# Nanobody substitutions at the surface of the protease Prp

Our target was the ribosomal processing cysteine protease Prp, from Eubacteriales.

Target sequence: MICVRLYFKNYNLYRFRVEGHANYSRHGSDIVCAGVSTLVLTTINSIDAFLDETISINEQDEKKGIIDCTFLERENGVYNAQTTILLKSMVLGLESIEQKYGEYISIKKLKPKDFR

Starting nanobody sequence: QVQLVESGGGLVQAGGSLRLSCAASGRYDGIGLMGWYRQAPGKQRELVAAIQGRVIVRYGDFVKGRFTISRGNAKNTVYLQMNSLSVEDTAVYYCAAGYRDLFSFGIAGESSYAYWGQGTQVTVSS

Co-folded model of the target and the binder:
């Protein structure tokens, strides 16, 4: 199962964590992992390639299928509109996958009252 | 066509540190994947470290926090900082480059690297 944690501050995403075994699938039998991986990595790569957003990697583990990253300016309350749209696009895609494949992916949205 | 030139190899005492550099030249628009592999005599070539873009990294299991890969944004250059070296780290270290991998949670395996350097020798004496 893929577990997604989305961390919000002032109604804006500033950190996400994706955890699941993505890297030992060689077949189409793991289409959910492939879809989530493509969506998340394309979003990170697009922000990295096109925008001037500071991305801090909190944890990355290929064997456990972990990527956890924080957008430092957003953590400090500075919300770039282009980054916001890209992150909203990623979340829309993840939620669409969860609606169809809810047995294989779980999304949890976290707000300040949940952990701060 | 991309050419990769490694530098910074050499002889170092156990417990010491060494920094490898790899510079990419030629037509390399769109290259986002770079990494280091190593091969000791009689052993298979193995991943040391890889970086995709500026922020997605992967390390070989044997690294155990001793090495750090980083990328210079301005020059298509990658660095490998190697600390706490042991005799088991003695090998030829190869720089490799390829295009971004969008199909796994990690950085792609060896087959995703289209370009390889000639290697630099690292020798760790006890």
């Amino acid at each position: 199962m893929i577990c997604v944690r989305l961390y919000f501050k002032n109604y804006n995403l500033y950190r996400f964590r994706v955890e699941g075994h993505a890297n030992y699938s060689r077949h189409g039998s793991d289409i959910v992992c492939a879809g989530v991986s493509t969506l998340v990595l394309t979003t990170i790569n697009s922000i990295d390639a096109f925008l001037d957003e500071t991305i801090s990697i909190n944890e990355q583990d290929e064997k456990k299928g972990i990527i956890d990253c924080t957008f430092l300016e957003r953590e400090n309350g500075v919300y770039n509109a282009q980054t916001t749209i890209l992150l909203k696009s990623m979340v829309l895609g993840l939620e669409s996958i969860e609606q169809k494949y809810g047995e294989y992916i779980s999304i949890k949205k976290l707000k300040p009252k949940d952990f701060r | 066509q991309v050419q990769l030139v490694e530098s910074g190899g050499g002889l170092v005492q156990a417990g010491g540190s060494l920094r490898l550099s790899c510079a990419a030249s030629g037509r390399y628009d769109g290259i986002g994947l770079m990494g280091w592999y190593r091969q000791a005599p009689g052993k298979q070539r193995e991943l040391v470290a890889a970086i995709q873009g500026r922020v997605i990294v992967r390390y070989g299991d044997f690294v155990k926090g001793r090495f750090t890969i980083s990328r210079g944004n301005a020059k298509n250059t990658v660095y490998l900082q190697m600390n706490s070296l042991s005799v088991e780290d003695t090998a030829v270290y190869y720089c490799a480059a390829g295009y971004r991998d969008l199909f796994s949670f990690g950085i792609a395996g060896e087959s995703s690297y289209a370009y390889w350097g000639q290697g630099t020798q690292v020798t760790v004496s006890s």

Every structure and binding outcome here was predicted by computation, and none was measured in an assay.

## R100P + F105S

Upon R100P + F105S, both in the binder's CDR3 loop, the complex was predicted to form less readily than with the starting sequence. Neither binder could be placed reliably on Prp, so we had no contacts to explain the difference. The start remained our template, the best design so far, on which the next was built.

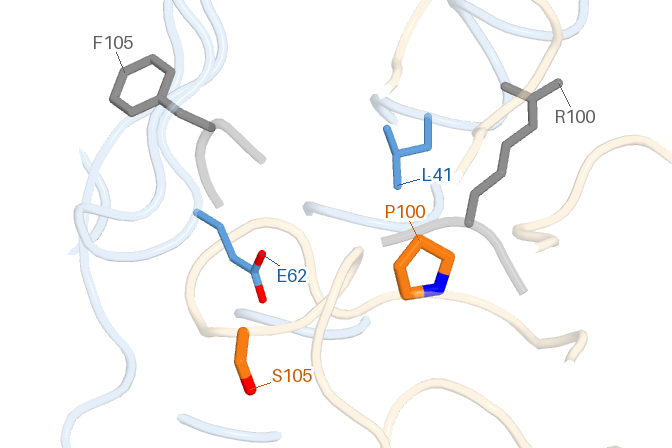
Binder substitutions F105S + R100P with target L41 and E62, showing old side chains in gray, new ones in orange and target residues in blue. In every panel, a dashed line is a polar contact in that particular model; the text follows the consensus of the predictions, so the two can differ.

## G53P + R100L + L102G + F105G

Owing to G53P in CDR2 and R100L + L102G + F105G in CDR3, the modelled complex weakened. The new glycines removed hydrophobic side chains and may have loosened the loop, but the binding geometry was again uncertain. We kept the template.

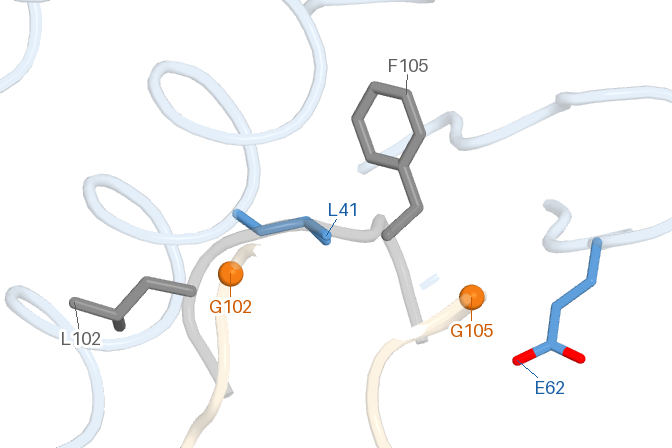
The binder's F105G + L102G, with target L41 and E62.

## R54K

As far as predicted binding went, R54K was about neutral. This CDR2 substitution preserved a long, positively charged side chain. It left the nanobody's position on Prp unresolved and was not carried forward.

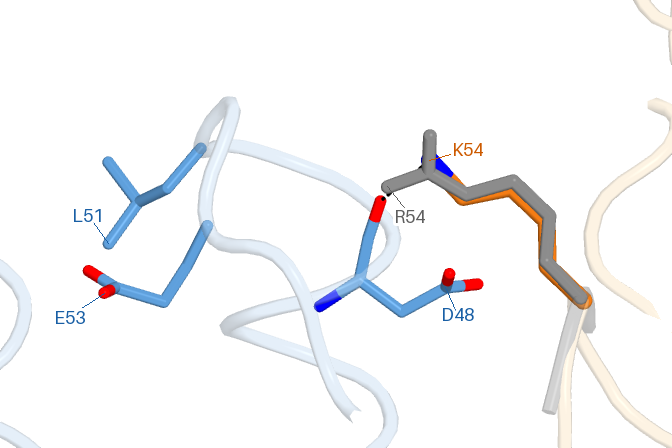
R54K in the binder, with target D48, L51 and E53.

## G30S + R58S + D101F + I107L

When we introduced G30S + R58S + D101F + I107L, what we saw was looser predicted binding. The substitutions spanned all three binder loops, removing two charges and adding an aromatic ring. Without a trustworthy structure we could not trace the loss, and the template stood.

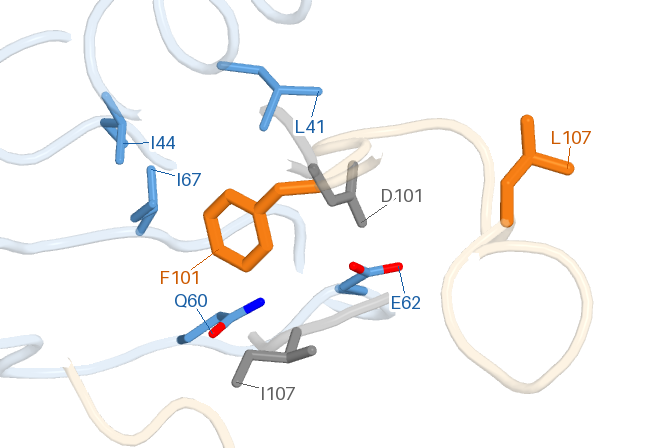
The binder's D101F + I107L, with target L41, I44, Q60, E62 and I67.

## V55R + R100P

The V55R + R100P variant showed far better predicted binding and became the template. Now we had a well-defined complex to look at.

In CDR2, the binder's R55 formed a salt bridge with target E73, lay against target E53 and T54, and hydrogen-bonded to that threonine. Its backbone bonded to target D48 and paired with the backbone of target I55, on a strand. The binder's P100 made no lasting contact.

Arginine plausibly suited this acidic patch because it offered reach and charge that valine lacked, although neither substitution was tested alone.

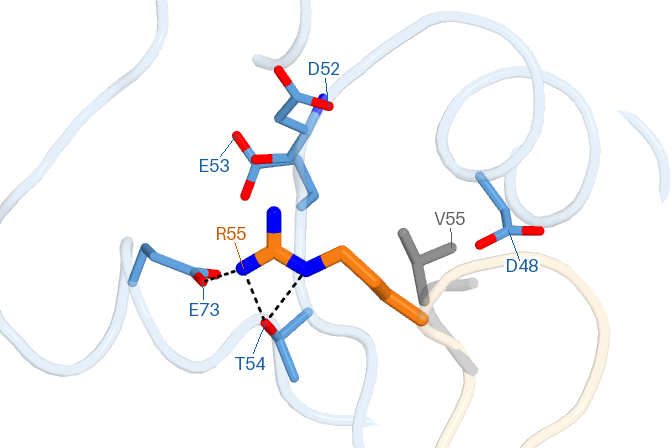
V55R in the binder, with target D48, D52, E53, T54 and E73.

## L33M + R58Y + F103D + F105L

With L33M + R58Y + F103D + F105L, the binder was expected to bind far less tightly, and it no longer had a dependable placement.

In the template, which we retained, binder R58 rested on target I57, binder F105 covered target L41 and I67, and binder F103 grazed target L41. Binder L33 had no regular partner. An aspartate near that hydrophobic patch may have been costly, but we could not separate the four substitutions.

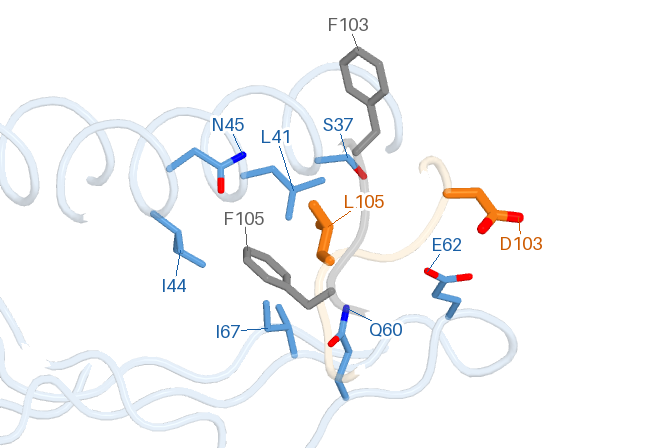
The binder's F105L + F103D, with target residues including L41, I44, Q60 and I67.

## R54N

Upon R54N, the complex was predicted to form about as readily, so the template stayed. The binder's R54 had hydrogen-bonded to the backbones of target D48, A49 and L51, around the end of a helix, and formed a salt bridge with target D52. Asparagine kept only the hydrogen bonds to D48.

Meanwhile, binder R55 picked up the bridge to target D52, while CDR3 lost contacts with target Q60 and E62. The neighbouring arginine may thus have compensated for the missing charge.

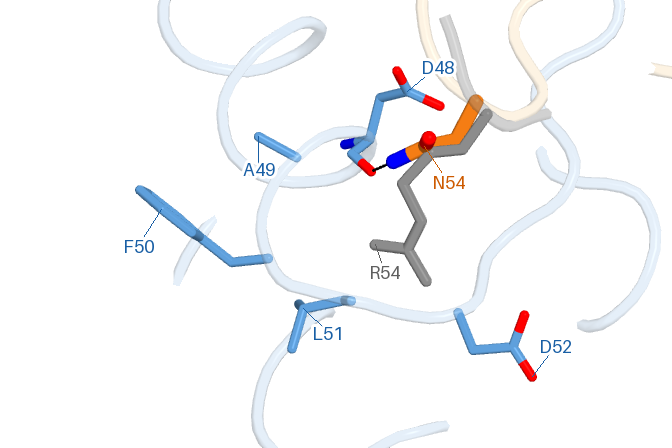
R54N in the binder, with target D48, A49, F50, L51 and D52.

## G53H + R54S + R58M + I107L

Owing to G53H + R54S + R58M + I107L, the modelled complex weakened sharply and lost its defined arrangement. The template's G53 had sat just within reach of target D48, its R54 had bonded around the helix end, and its R58 and I107 had both touched target I57.

Histidine may have crowded a spot suited to glycine, though the other substitutions also altered contacting residues. We carried none forward.

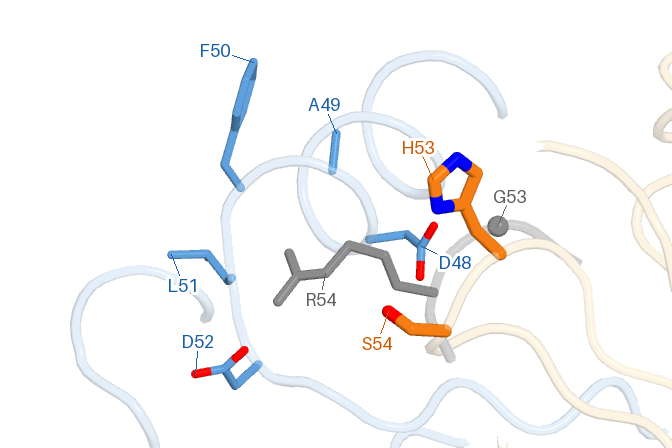
The binder's R54S + G53H, with target D48, A49, F50, L51 and D52.

## R58Y + F105R

For predicted binding, R58Y + F105R was detrimental, and the template held. Binder Y58 gave up the arginine's contact with target I57. Binder R105 still lay against target L41 and I67, but without the backbone hydrogen bond to target Q60.

The nanobody also shifted. Its Q52, R55 and K75 gained contacts with target D48, while its R54 lost hydrogen bonds to target D48 and A49. Apparently the new arrangement did not repay those losses.

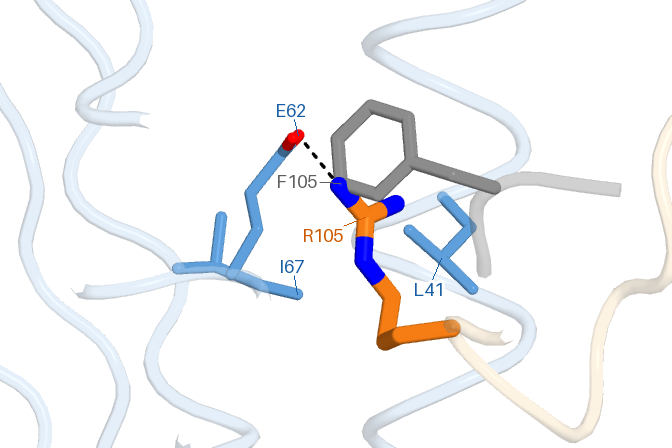
F105R in the binder, with target L41, E62 and I67.

## G53D + I56T

When we introduced G53D + I56T into CDR2, we saw much looser computed binding, with no reliable complex. The template's I56 had nestled among target I44, D48, I55 and I57, a largely hydrophobic site that a smaller, polar threonine would probably fill poorly. Aspartate at binder position 53 could also have repelled target D48. Either might explain the loss, and we kept neither.

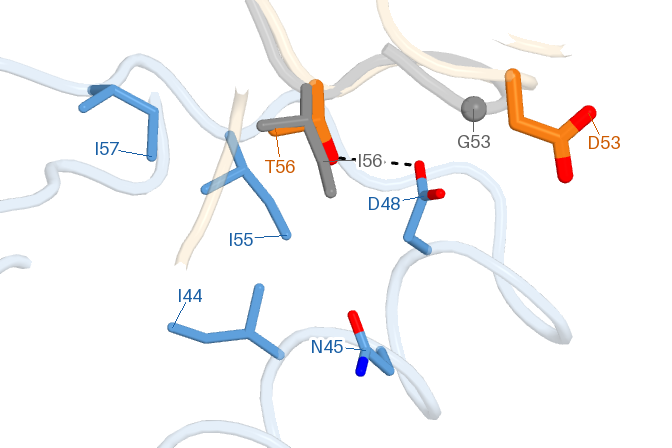
The binder's I56T + G53D, with target I44, N45, D48, I55 and I57.

## F105L

The F105L variant showed better predicted binding and became the template. Phenylalanine at this CDR3 position had touched target L41 and I67. Leucine instead met target L41, I44 and I57, preserving the backbone hydrogen bond to target Q60.

A branched aliphatic side chain seemed to fit between helix and strand better than a flat ring. This also suggested that the earlier loss with F105L came from its companion substitutions.

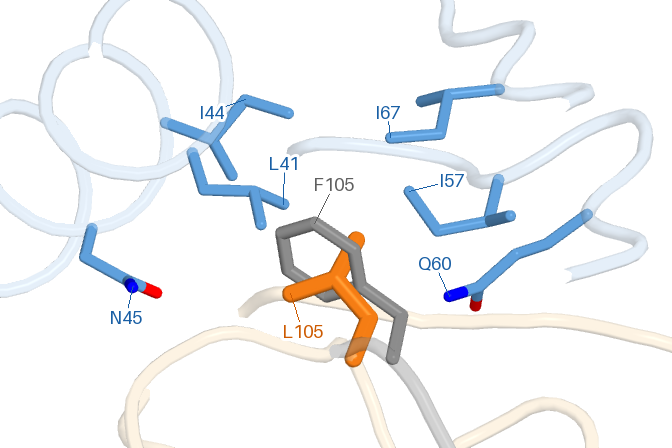
F105L in the binder, with target L41, I44, N45, I57, Q60 and I67.

## Q52L + G106D

With Q52L + G106D, the binder was expected to bind much less tightly, and its position became uncertain. The template's Q52, in CDR2, had only brushed target N45 and D48, and its G106 had no consistent partner.

Such light contacts did not explain so large a loss. Leucine may have been a poor neighbour for those polar residues, or the pair may have reshaped the loops. The template was unchanged.

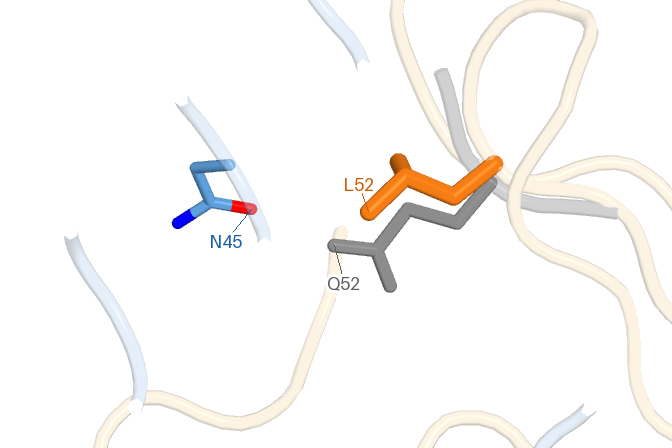
Q52L in the binder, with target N45.

## P100R + S112K

Upon P100R + S112K, the complex was predicted to form more readily, giving us a new template. Where proline had been idle, the binder's restored R100 hydrogen-bonded to target N45 and formed a salt bridge with target D48. Binder position 112 had no steady contact before or after.

Elsewhere in CDR3, the backbone of L102 gained a bond to target N45, the bond to target Q60 passed from binder L105 to G106, and binder I107 left target I57. The contacts pointed to arginine engaging the helix, though we could not exclude a contribution from the lysine.

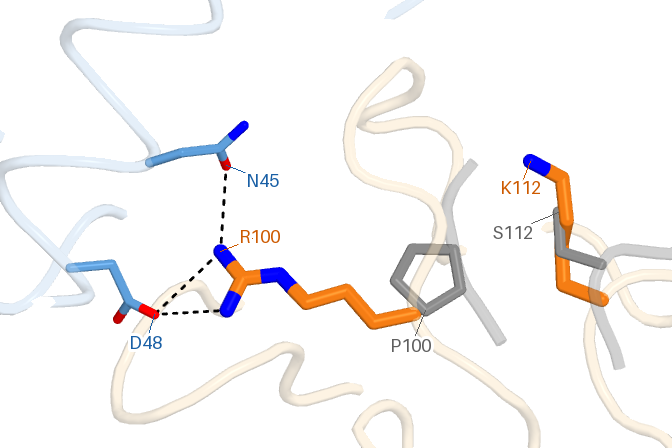
The binder's P100R + S112K, with target N45 and D48.

## Q52R + V57T + R58N + G106D

Owing to Q52R + V57T + R58N + G106D, the modelled complex weakened greatly, and we kept the template. Binder T57 preserved valine's backbone pairing with target I55 and I57, adding a bond to I55 but losing the packing against target S56. Binder N58 still touched target I57, while binder D106 lost glycine's backbone bond to target Q60.

Binder R52 now bonded to target N45, and binder R100 lost hold of both N45 and D48. The arginines may have competed for that stretch of helix, although no design isolated this effect.

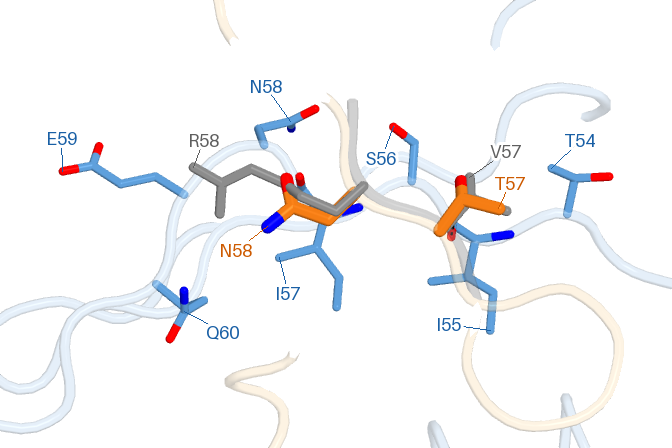
The binder's V57T + R58N, with target residues T54 through Q60.

## R55K + L102V

As far as predicted binding went, R55K + L102V was detrimental and was not adopted. Binder K55 kept arginine's backbone bonds but lost the hydrogen bond to target T54 and the salt bridge to target E73. It paired instead with target D52, which binder R54 released.

Binder V102 retained leucine's backbone bond to target N45. The visible losses therefore centred on the lysine, suggesting, without proving, that positive charge alone could not replace arginine there.

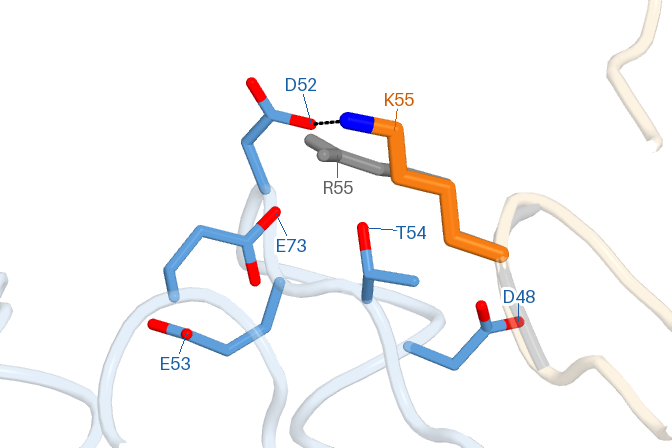
R55K in the binder, with target D48, D52, E53, T54 and E73.

## G53T + L105S

When we introduced G53T + L105S, we saw far looser predicted binding, so the template remained. Binder S105 traded leucine's packing against target L41 and I44 for a hydrogen bond to target E62, which gained a bridge to binder R58 but lost its bond to binder S104.

Binder T53 pressed against target D48 and bonded to it, while binder R54 lost its backbone bond to that aspartate and binder R100 its salt bridge. The new polar contacts apparently could not offset an uncovered hydrophobic patch and a disturbed network.

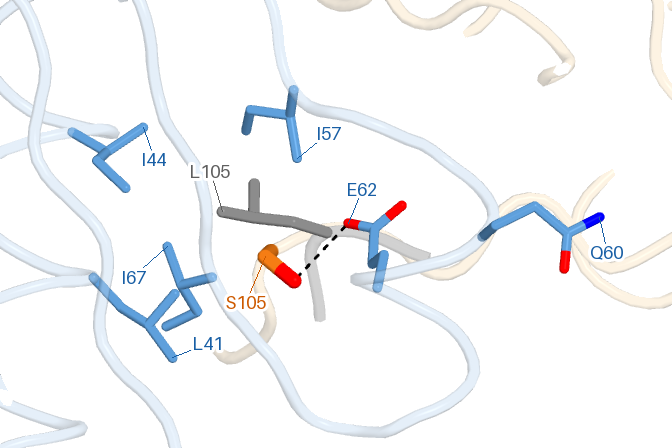
L105S in the binder, with target L41, I44, I57, Q60, E62 and I67.

## Y28T + G106D + I107M + G109T

The Y28T + G106D + I107M + G109T variant showed better predicted binding and became the template. Binder M107 reached target I57, which isoleucine had no longer been touching, and binder D106 leaned on target Q60 in place of glycine's backbone bond. Binder positions 28 and 109 made no persistent contact in either design, and binder R100 lost its bridge to target D48.

Flexible methionine may have extended the hydrophobic contact, but the gain belonged to the set. G106D, present in two much poorer designs, was evidently tolerable in this company.

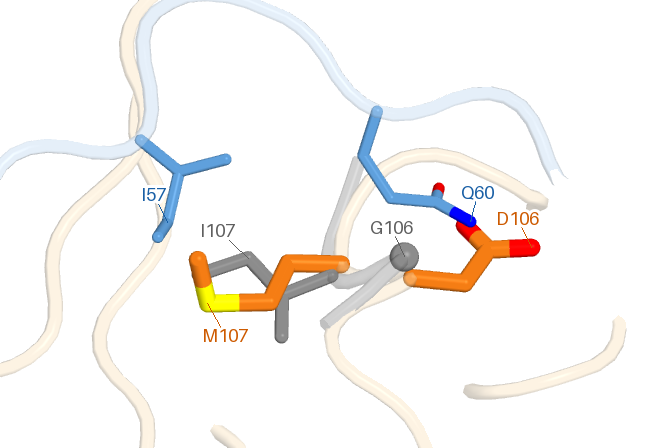
The binder's G106D + I107M, with target I57 and Q60.

## Y28T + V55R + F105L + G106D + I107M + G109T + S112K

That last template was the best design overall. It carried these seven substitutions and was predicted to bind far better than the start, through a confidently modelled interface.

Final sequence: QVQLVESGGGLVQAGGSLRLSCAASGRTDGIGLMGWYRQAPGKQRELVAAIQGRRIVRYGDFVKGRFTISRGNAKNTVYLQMNSLSVEDTAVYYCAAGYRDLFSLDMATESKYAYWGQGTQVTVSS

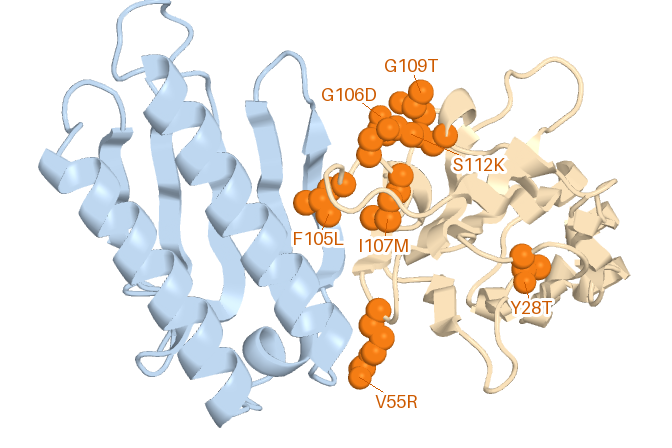
The whole final complex, with the target in pale blue, the binder in pale orange and side chains that differ from the start as orange spheres.

So what did Prp want from a binder? In CDR2, the predictions favored backbone pairing of binder R55 and V57 with the target strand at I55 and I57. They favored arginine at binder position 55, reaching target T54 and E73, with the binder's hydrophobic I56 between helix and strand and its R58 against target I57. Binder position 54 accepted arginine or asparagine, both bonding to target D48.

In CDR3, they favored leucine at 105 against target L41, I44, I57 and I67. The best design also placed binder M107 on target I57 and binder D106 on target Q60, and held target N45 through its R100 and the backbone of its L102.

The warnings were less certain, because they came from combined substitutions. The predictions disfavored binders that replaced G53, Q52 or R58, exchanged R55 for lysine, or put a polar side chain at position 56 or 105, where the target offered a mostly hydrophobic surface.